# Editing a minibinder against an M41 peptidase domain

The target is a peptidase M41 domain-containing protein from Lentzea guizhouensis, and the sequence used may be just one domain of it. The binder is an 89-residue minibinder.

Target sequence: MMLNVSRRQSRQIELLTPAHHEAGHAVILVDGGISVESVQLFKSERGASRPYWGHVSTGLEVEECSRQQLEVCGVCAFAGAEAEAFYLMLVGFTQAEALDLAYSGAEDDLATLFREVLPRLRLQPEYLRSSAANAVHAQWPRIERIAAVLAVRMQVGPRDLG

Starting binder: KLEFPSYPDDSDKDGKKSKIKERLELAEEIVEYAKEIQSPEEYKGSFDFLLFIFKLLLKKSPDFLSDEEREEFLKFAEKLKEIVIKKEE

Here is the predicted structure of the unmutated complex.
Amino acid sequence: MMLNVSRRQSRQIELLTPAHHEAGHAVILVDGGISVESVQLFKSERGASRPYWGHVSTGLEVEECSRQQLEVCGVCAFAGAEAEAFYLMLVGFTQAEALDLAYSGAEDDLATLFREVLPRLRLQPEYLRSSAANAVHAQWPRIERIAAVLAVRMQVGPRDLG
Amino acid sequence: KLEFPSYPDDSDKDGKKSKIKERLELAEEIVEYAKEIQSPEEYKGSFDFLLFIFKLLLKKSPDFLSDEEREEFLKFAEKLKEIVIKKEE
């Protein structure tokens, strides 16, 4: 929960938090040479745990991925939460708070990682997470730009990612 | 198709129970993965992260966990710790 922020700042953080999460996924995929079909934000139904949620889709079938594509997807599984955590730190959360918040929302990404990617890749989750953190930091201006577009348009297509 | 969704928790009781079930399934998948890790130098870092995730899963919506569901999370956490101890020896 955000403390000591205005109501306007709180609403903006509630939108930009998932926007950075999804932008992290999208930028890491594109940087790794994987086409992104769509990046979308949605407004949640009343009473949901978060007012906004998101989704990034690729056209890949896991069975058809090369080893390099699987590694990019493994890094990508962490890139949403890592971008979210970095954004949260920039707006004033401690690192521990930011990681707790970001990974609390990453369950579905982790399910994709453990169910689809890791059975075929055999890399350590911590290696993939560390790679994601480094990539998010290196690509931060691009992630911020895409997150800003997402916050306004609620979607980003391939033309925006180029 | 590979996707990266971040679905919200549901607000009603049935939706929250469904989400807790998904968390227990993820916890079980993490334990099964941990049994297959064979590299000694990678064990601690990876297992520390997996324990961090278990703690987060347990902490989410604690008011909605039955005593049985809480015990299942704790069992998975203990299984993961046992795997770490075993592989370090």

The site spans the target's W53–S57 strand, its flanking loops and several helices, including the stretch from L99 to L118. The binder lays its N-terminal segment along that strand and sets two helices against the helical surface. All structures and outcomes here are a model's predictions, and none has been measured.

Each mutant is made from, and compared with, the best design so far. Edited positions always belong to the binder.

## E3R/E42D/L50V

Is E3R/E42D/L50V likely to hurt the interaction with the target? Yes, it likely hurts it badly.

Originally, E3 hydrogen-bonds to target H55, E42 rests against target Q124, and L50 meets target F114. The edits reverse one charge and shorten two side chains. The model cannot place the mutant reliably, so the cause is unknown, and the starting design stays.

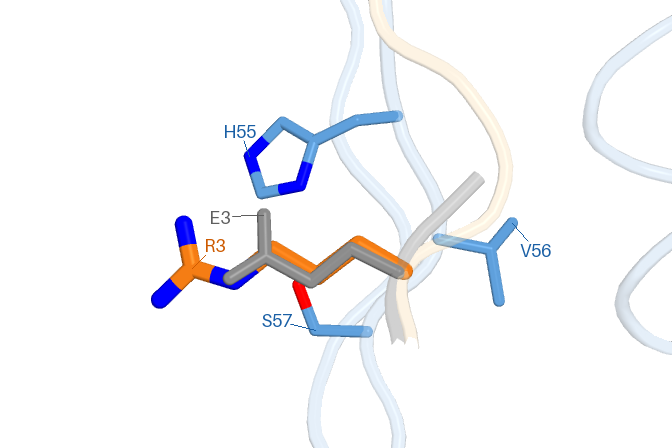
E3R beside target H55, V56 and S57, with the old side chain gray, the new one orange and target residues blue. These views use one predicted model apiece and draw its polar contacts as dashes; the text goes by what most predictions agree on, which may be fewer bonds.

## I30V/E36W/I37Y/K60Q

Is the predicted effect of I30V/E36W/I37Y/K60Q on affinity enhancing, neutral or detrimental? Detrimental.

V30 still reaches target F114, and Y37 leans more fully on target Q124. However, W36 gives up a salt bridge to target R122, while Q60 loses one to target E107 and a hydrogen bond to the backbone of target S104. The lost charge pairs may outweigh the added bulk, and the mutant is dropped.

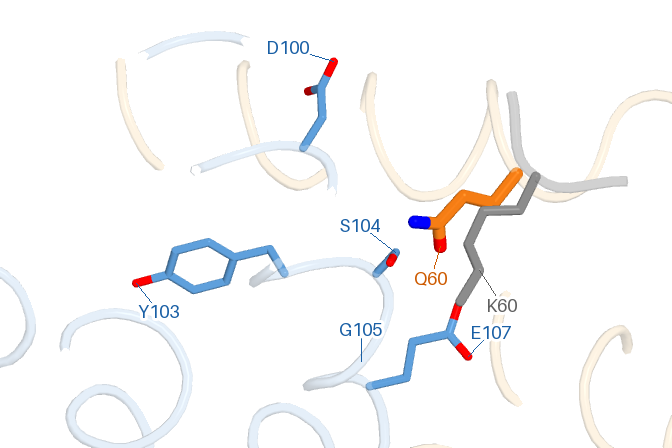
K60Q near target Y103, S104 and E107.

## P5S/D10E/I30M/L50M

What is the expected binding consequence of P5S/D10E/I30M/L50M? Enhanced binding.

In the binder's strand, P5 lies against target D108. S5 instead touches target H55 and makes backbone hydrogen bonds to target H21 and D109. Serine has the backbone NH that proline lacks, which may explain the gain, though no edit is isolated. Both methionines keep contact with target F114, and position 10 has no lasting partner before or after. All four edits carry forward.

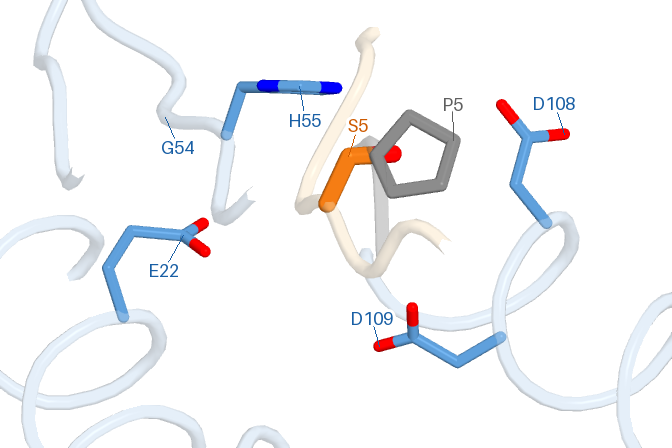
P5S among target H55, D108 and D109.

## S5D/R23F/Y33V/L57K

Which label fits the prediction for S5D/R23F/Y33V/L57K: beneficial, detrimental or neutral? Strongly detrimental.

No dependable complex emerges, so only the old contacts offer clues. S5D brings an acid near target D109, R23F removes a salt bridge to target E107, and Y33V shrinks a side chain covering target F114, L118 and P125. L57K changes another neighbor of target E107. None is kept.

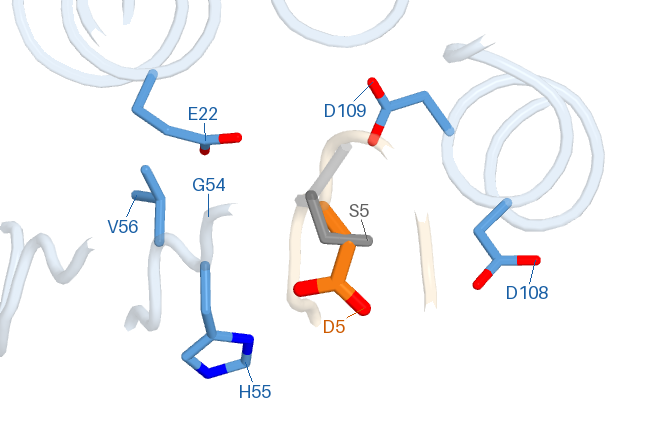
S5D near target H55, D108 and D109.

## E3V/F52L/K60E

Would E3V/F52L/K60E be expected to hurt the interaction? Yes, severely.

The binder's placement becomes uncertain. V3 cannot form the side-chain hydrogen bond to target H55, and L52 removes a ring from target L99 and Y103. K60E turns the salt-bridge partner of target E107 into a like charge, a plausible but unproven cause. The mutant is discarded.

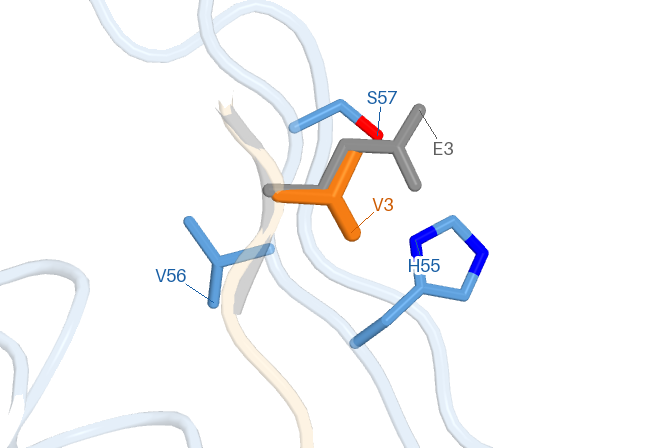
E3V beside target H55, V56 and S57.

## F4E/F49L/F52H

How would you classify the modelled effect of F4E/F49L/F52H on affinity? Detrimental.

F4 fills a largely nonpolar pocket lined by target H25, L29, C73, C76 and A77. E4 keeps the backbone pairing with target V56 but fills less of the pocket and puts a negative charge near target D109. L49 loses target Y103 and L110, and H52 trades target L99 and Y103 for a hydrogen bond to target D100. Reduced nonpolar burial probably contributes, and all three phenylalanines stay.

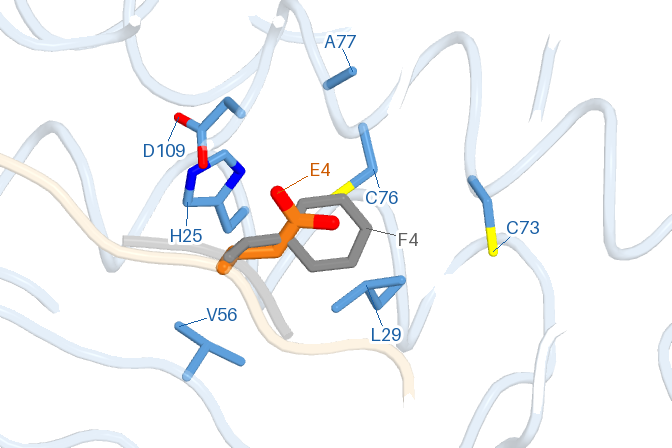
F4E among target H25, L29, C73, C76 and D109.

## L2H/G45S/L57K

In brief, what is L2H/G45S/L57K predicted to do to binding? Greatly reduce it.

L2 nestles against target V62 and C73, where histidine would be more polar. G45 only grazes target E126, and L57 lies against target E107. With no trustworthy structure for the mutant, the edits cannot be told apart, and none is retained.

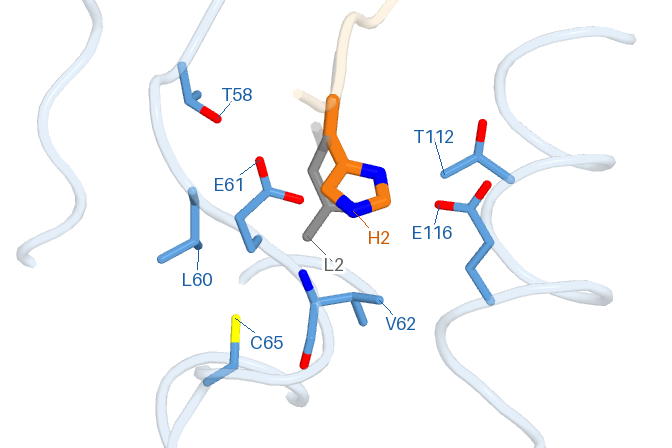
L2H near target T58, L60 and V62.

## E22V/E29A

Is E22V/E29A likely to be beneficial, detrimental or neutral? Beneficial.

Binder E22, in the first helix, sits close to the like charge of target D108. V22 removes that pairing and fits against target E107 and D108. A29 settles against target F114, which E29 only brushed. Relief of repulsion is a reasonable explanation, although binder K60 loses its bonds to target S104 and E107. Both edits join the best design so far.

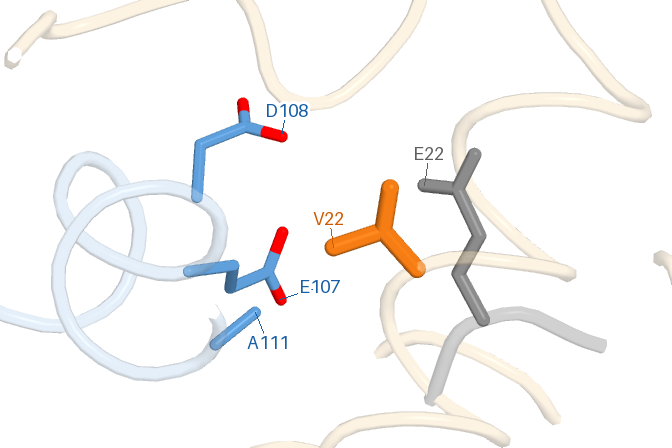
E22V beside target E107, D108 and A111.

## S6N/Y7K/Y43A

Is S6N/Y7K/Y43A likely to weaken the interaction? No, it probably stays about the same.

N6 keeps the backbone pairing with target G54 and swaps hydrogen bonds to target E22 for ones to target H21 and D109, while binder S5 loses its bonds to those two. K7 touches target W53 as tyrosine did, and A43 largely withdraws from target Q124. The exchanges seem to balance, and the edits are not adopted.

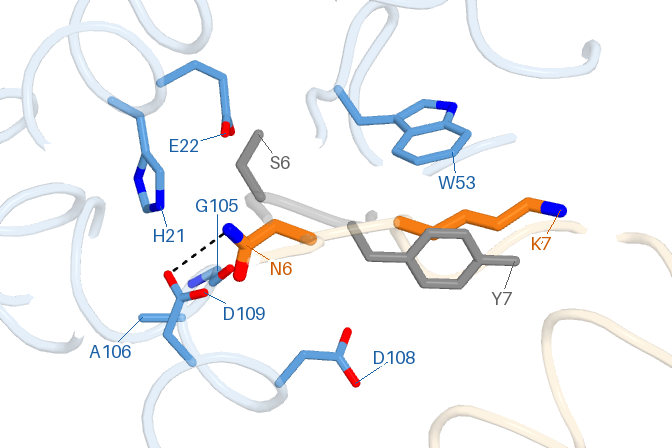
S6N and Y7K near target H21, E22, W53 and D109.

## L2I/S46D

Would you class the computed effect of L2I/S46D on affinity as enhancing, neutral or detrimental? Roughly neutral.

I2 preserves leucine's backbone bonds to target T58 and L60 and its contact with target V62 and C73. D46, in the second helix, hydrogen-bonds to target Q124 and the backbone of target E126, as serine did. Both look like tolerated replacements, but the best design so far stands.

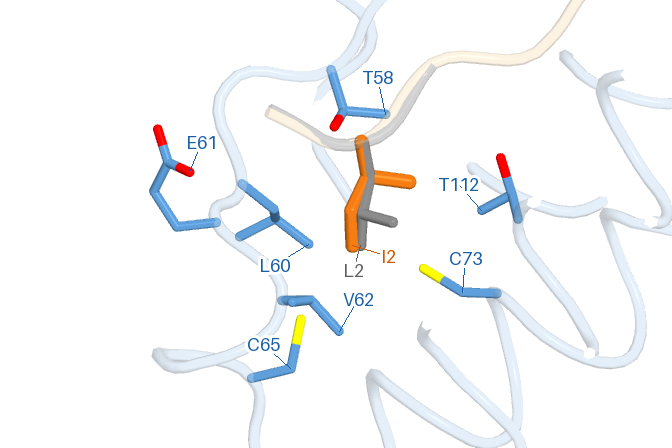
L2I among target T58, L60, V62 and C73.

## L2Y/Y7W/L57K

How is L2Y/Y7W/L57K expected to change binding? It should reduce it sharply.

Y2 extends to target T112 and V117 but loses its backbone pairing with target T58. W7 leaves target W53 for a backbone bond to target G105. K57 gains a salt bridge to target E107, while binder K19 loses one to target D108. These exchanges do not clearly explain so large a drop. Every mutant containing L57K has fared very poorly, always with other edits present, and this one is also set aside.

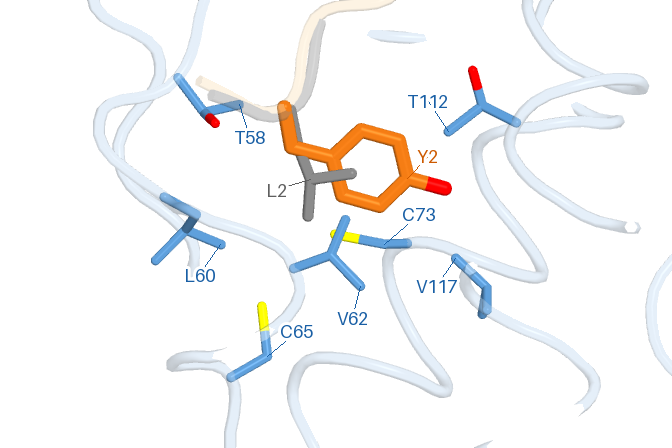
L2Y among target V62, C73, T112 and V117.

## S11P/S46D/F52W

Choose a label for the predicted effect of S11P/S46D/F52W: beneficial, detrimental or neutral? Beneficial.

P11 rests on target G47, which serine only skimmed, and may stiffen the binder's loop. W52 keeps contact with target L99 and Y103 and adds a hydrogen bond to target D100, although binder K59 loses its salt bridge there. D46 retains serine's hydrogen bonds despite the nearby charge of target E126, and binder K60 regains its bonds to target S104 and E107. Since S46D was part of a neutral mutant, the other two edits are likelier contributors. All three carry forward.

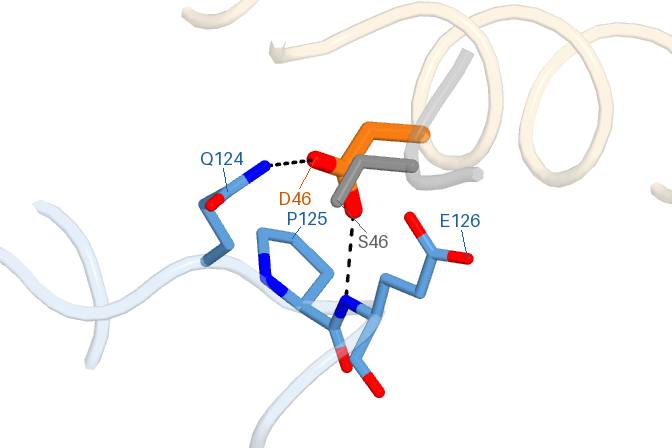
S46D beside target Q124, P125 and E126.

## F4Y/S5F/E25S/M30Q

Should we expect F4Y/S5F/E25S/M30Q to hurt the interaction? Yes, very much.

Y4 stays in the pocket and hydrogen-bonds to the backbone of target C73, while F5 keeps serine's backbone bonds and adds contact with target W53 and D108. S25 replaces a salt bridge to target R115 with a hydrogen bond, and Q30 puts a polar group against target F114. Those last two changes may cost something, but the contacts leave the size of the loss unexplained. Nothing is kept.

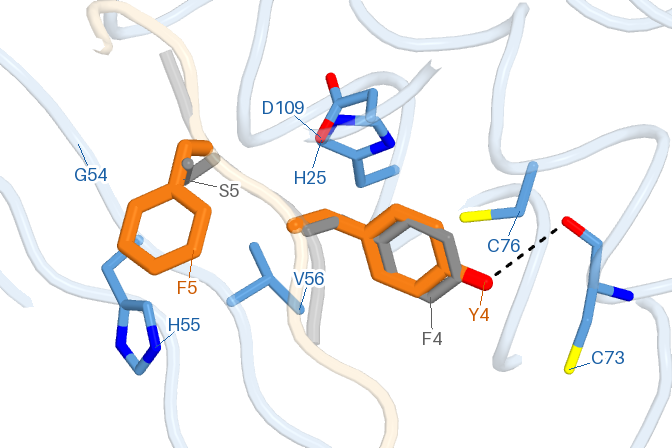
F4Y and S5F near target H25, H55, C73 and D109.

## F4M/Y7A/E25D/E42K

How does the predicted effect of F4M/Y7A/E25D/E42K on affinity classify? As detrimental.

M4 no longer reaches target L29 or C73, and neighboring binder S5 loses its hydrogen bond to target H21. A7 still touches target W53, D25 keeps the salt bridge to target R115, and K42 keeps the backbone bond to target Q124. An underfilled pocket is a likely contributor, and the mutant is dropped.

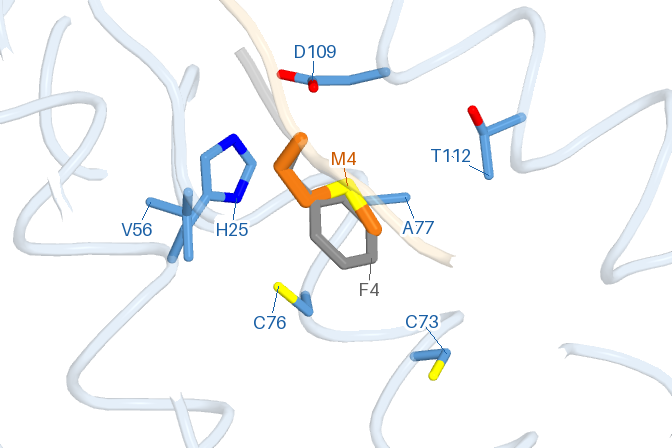
F4M among target H25, C73, C76 and A77.

## F4M/D9T

What does the model predict for binding with F4M/D9T? Much reduced binding.

M4 again falls short of target L29 and C73. T9 escapes the like charge of target E107 and hydrogen-bonds to target D108, but abandons the backbone pairing of D9 with target S49. Binder L2 and Y7 also lose contacts, suggesting that the whole N-terminal segment loosens. Neither edit is retained.

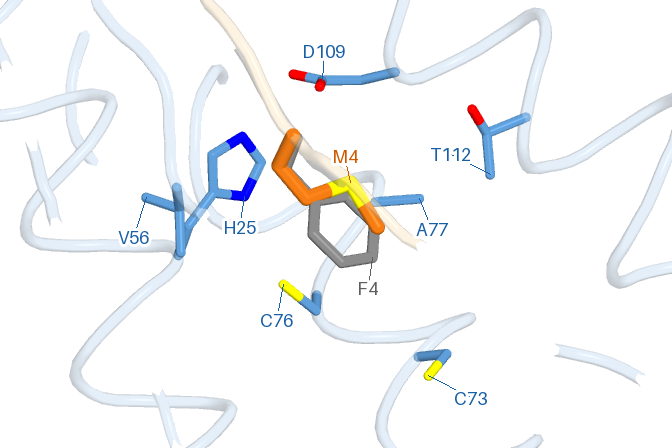
F4M near target C73, C76, A77 and D109.

## K1N/F4Q/S6L/Y33F

Which label would you expect for K1N/F4Q/S6L/Y33F: beneficial, detrimental or neutral? Detrimental.

The binder shifts on the target. N1 loses lysine's backbone bond to target E61, Q4 leaves the pocket, and L6 meets target T112 instead of bonding to target E22 and G54. F33 keeps tyrosine's contacts with target F114, L118 and P125, so the loss probably arises in the N-terminal segment. The best design so far is unchanged.

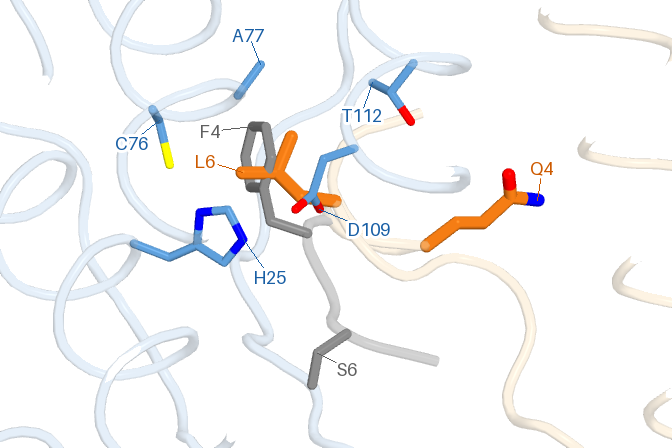
F4Q and S6L near target H25, C76 and T112, with the old binder laid onto the new pose.

## E3V/K16R

Is E3V/K16R likely to hurt the interaction? No, it probably changes little.

V3 loses the hydrogen bond to target H55 but lies against both it and target S57, and valine generally suits a strand. R16, in a loop, only brushes target E45, where lysine had no lasting contact. This suggests that E3V was not the main problem in E3V/F52L/K60E, although the background differs. The edits are not adopted.

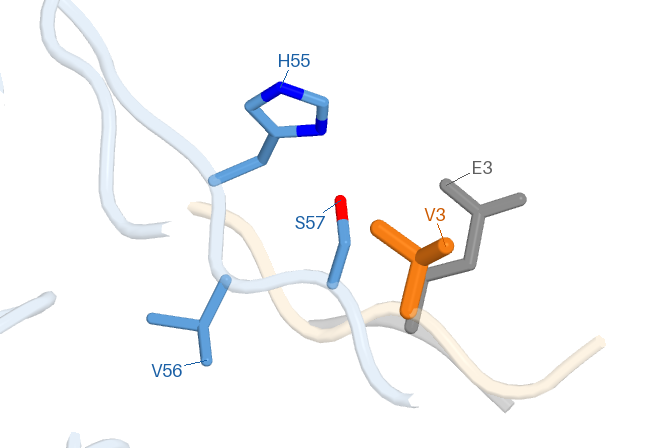
E3V against target H55 and S57.

## The best design overall

The best design carries P5S/D10E/S11P/E22V/E29A/I30M/S46D/L50M/F52W. It is predicted to be far better than the start, and its interface is modelled with confidence.

Final binder: KLEFSSYPDEPDKDGKKSKIKVRLELAEAMVEYAKEIQSPEEYKGDFDFMLWIFKLLLKKSPDFLSDEEREEFLKFAEKLKEIVIKKEE

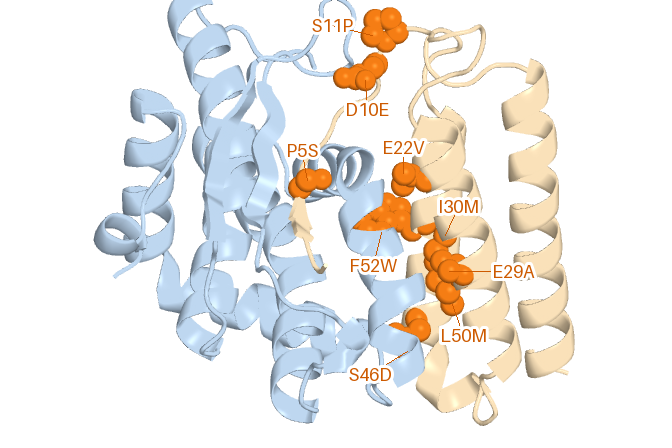
The final complex, with the target pale blue, the binder pale orange and side chains that differ from the start as orange spheres.

## What this target wants

The predictions favor an N-terminal segment whose backbone pairs with target S49, G54, V56, T58 and L60. Along it, they favor leucine or isoleucine at binder position 2, phenylalanine at 4, serine at 5, a small polar residue at 6 and aspartate at 9. Every mutant replacing F4 fares worse, though none changes it alone. Position 3 accepts glutamate or valine.

On the binder's helices, they favor nonpolar side chains at 26, 29, 30 and 50 and a ring at 33, all around target F114. Aromatic F49 and W52 suit the surface around target Y103. Near acidic target E107 and D108, the model prefers binder K19, R23 and K60 with an uncharged position 22, while binder E25 pairs with target R115.

Since the edits came in groups, the cautions are inferences: avoid underfilling the pocket around binder F4, disturbing the backbone pairing, adding acids near target E107 to D109, or putting lysine at binder position 57.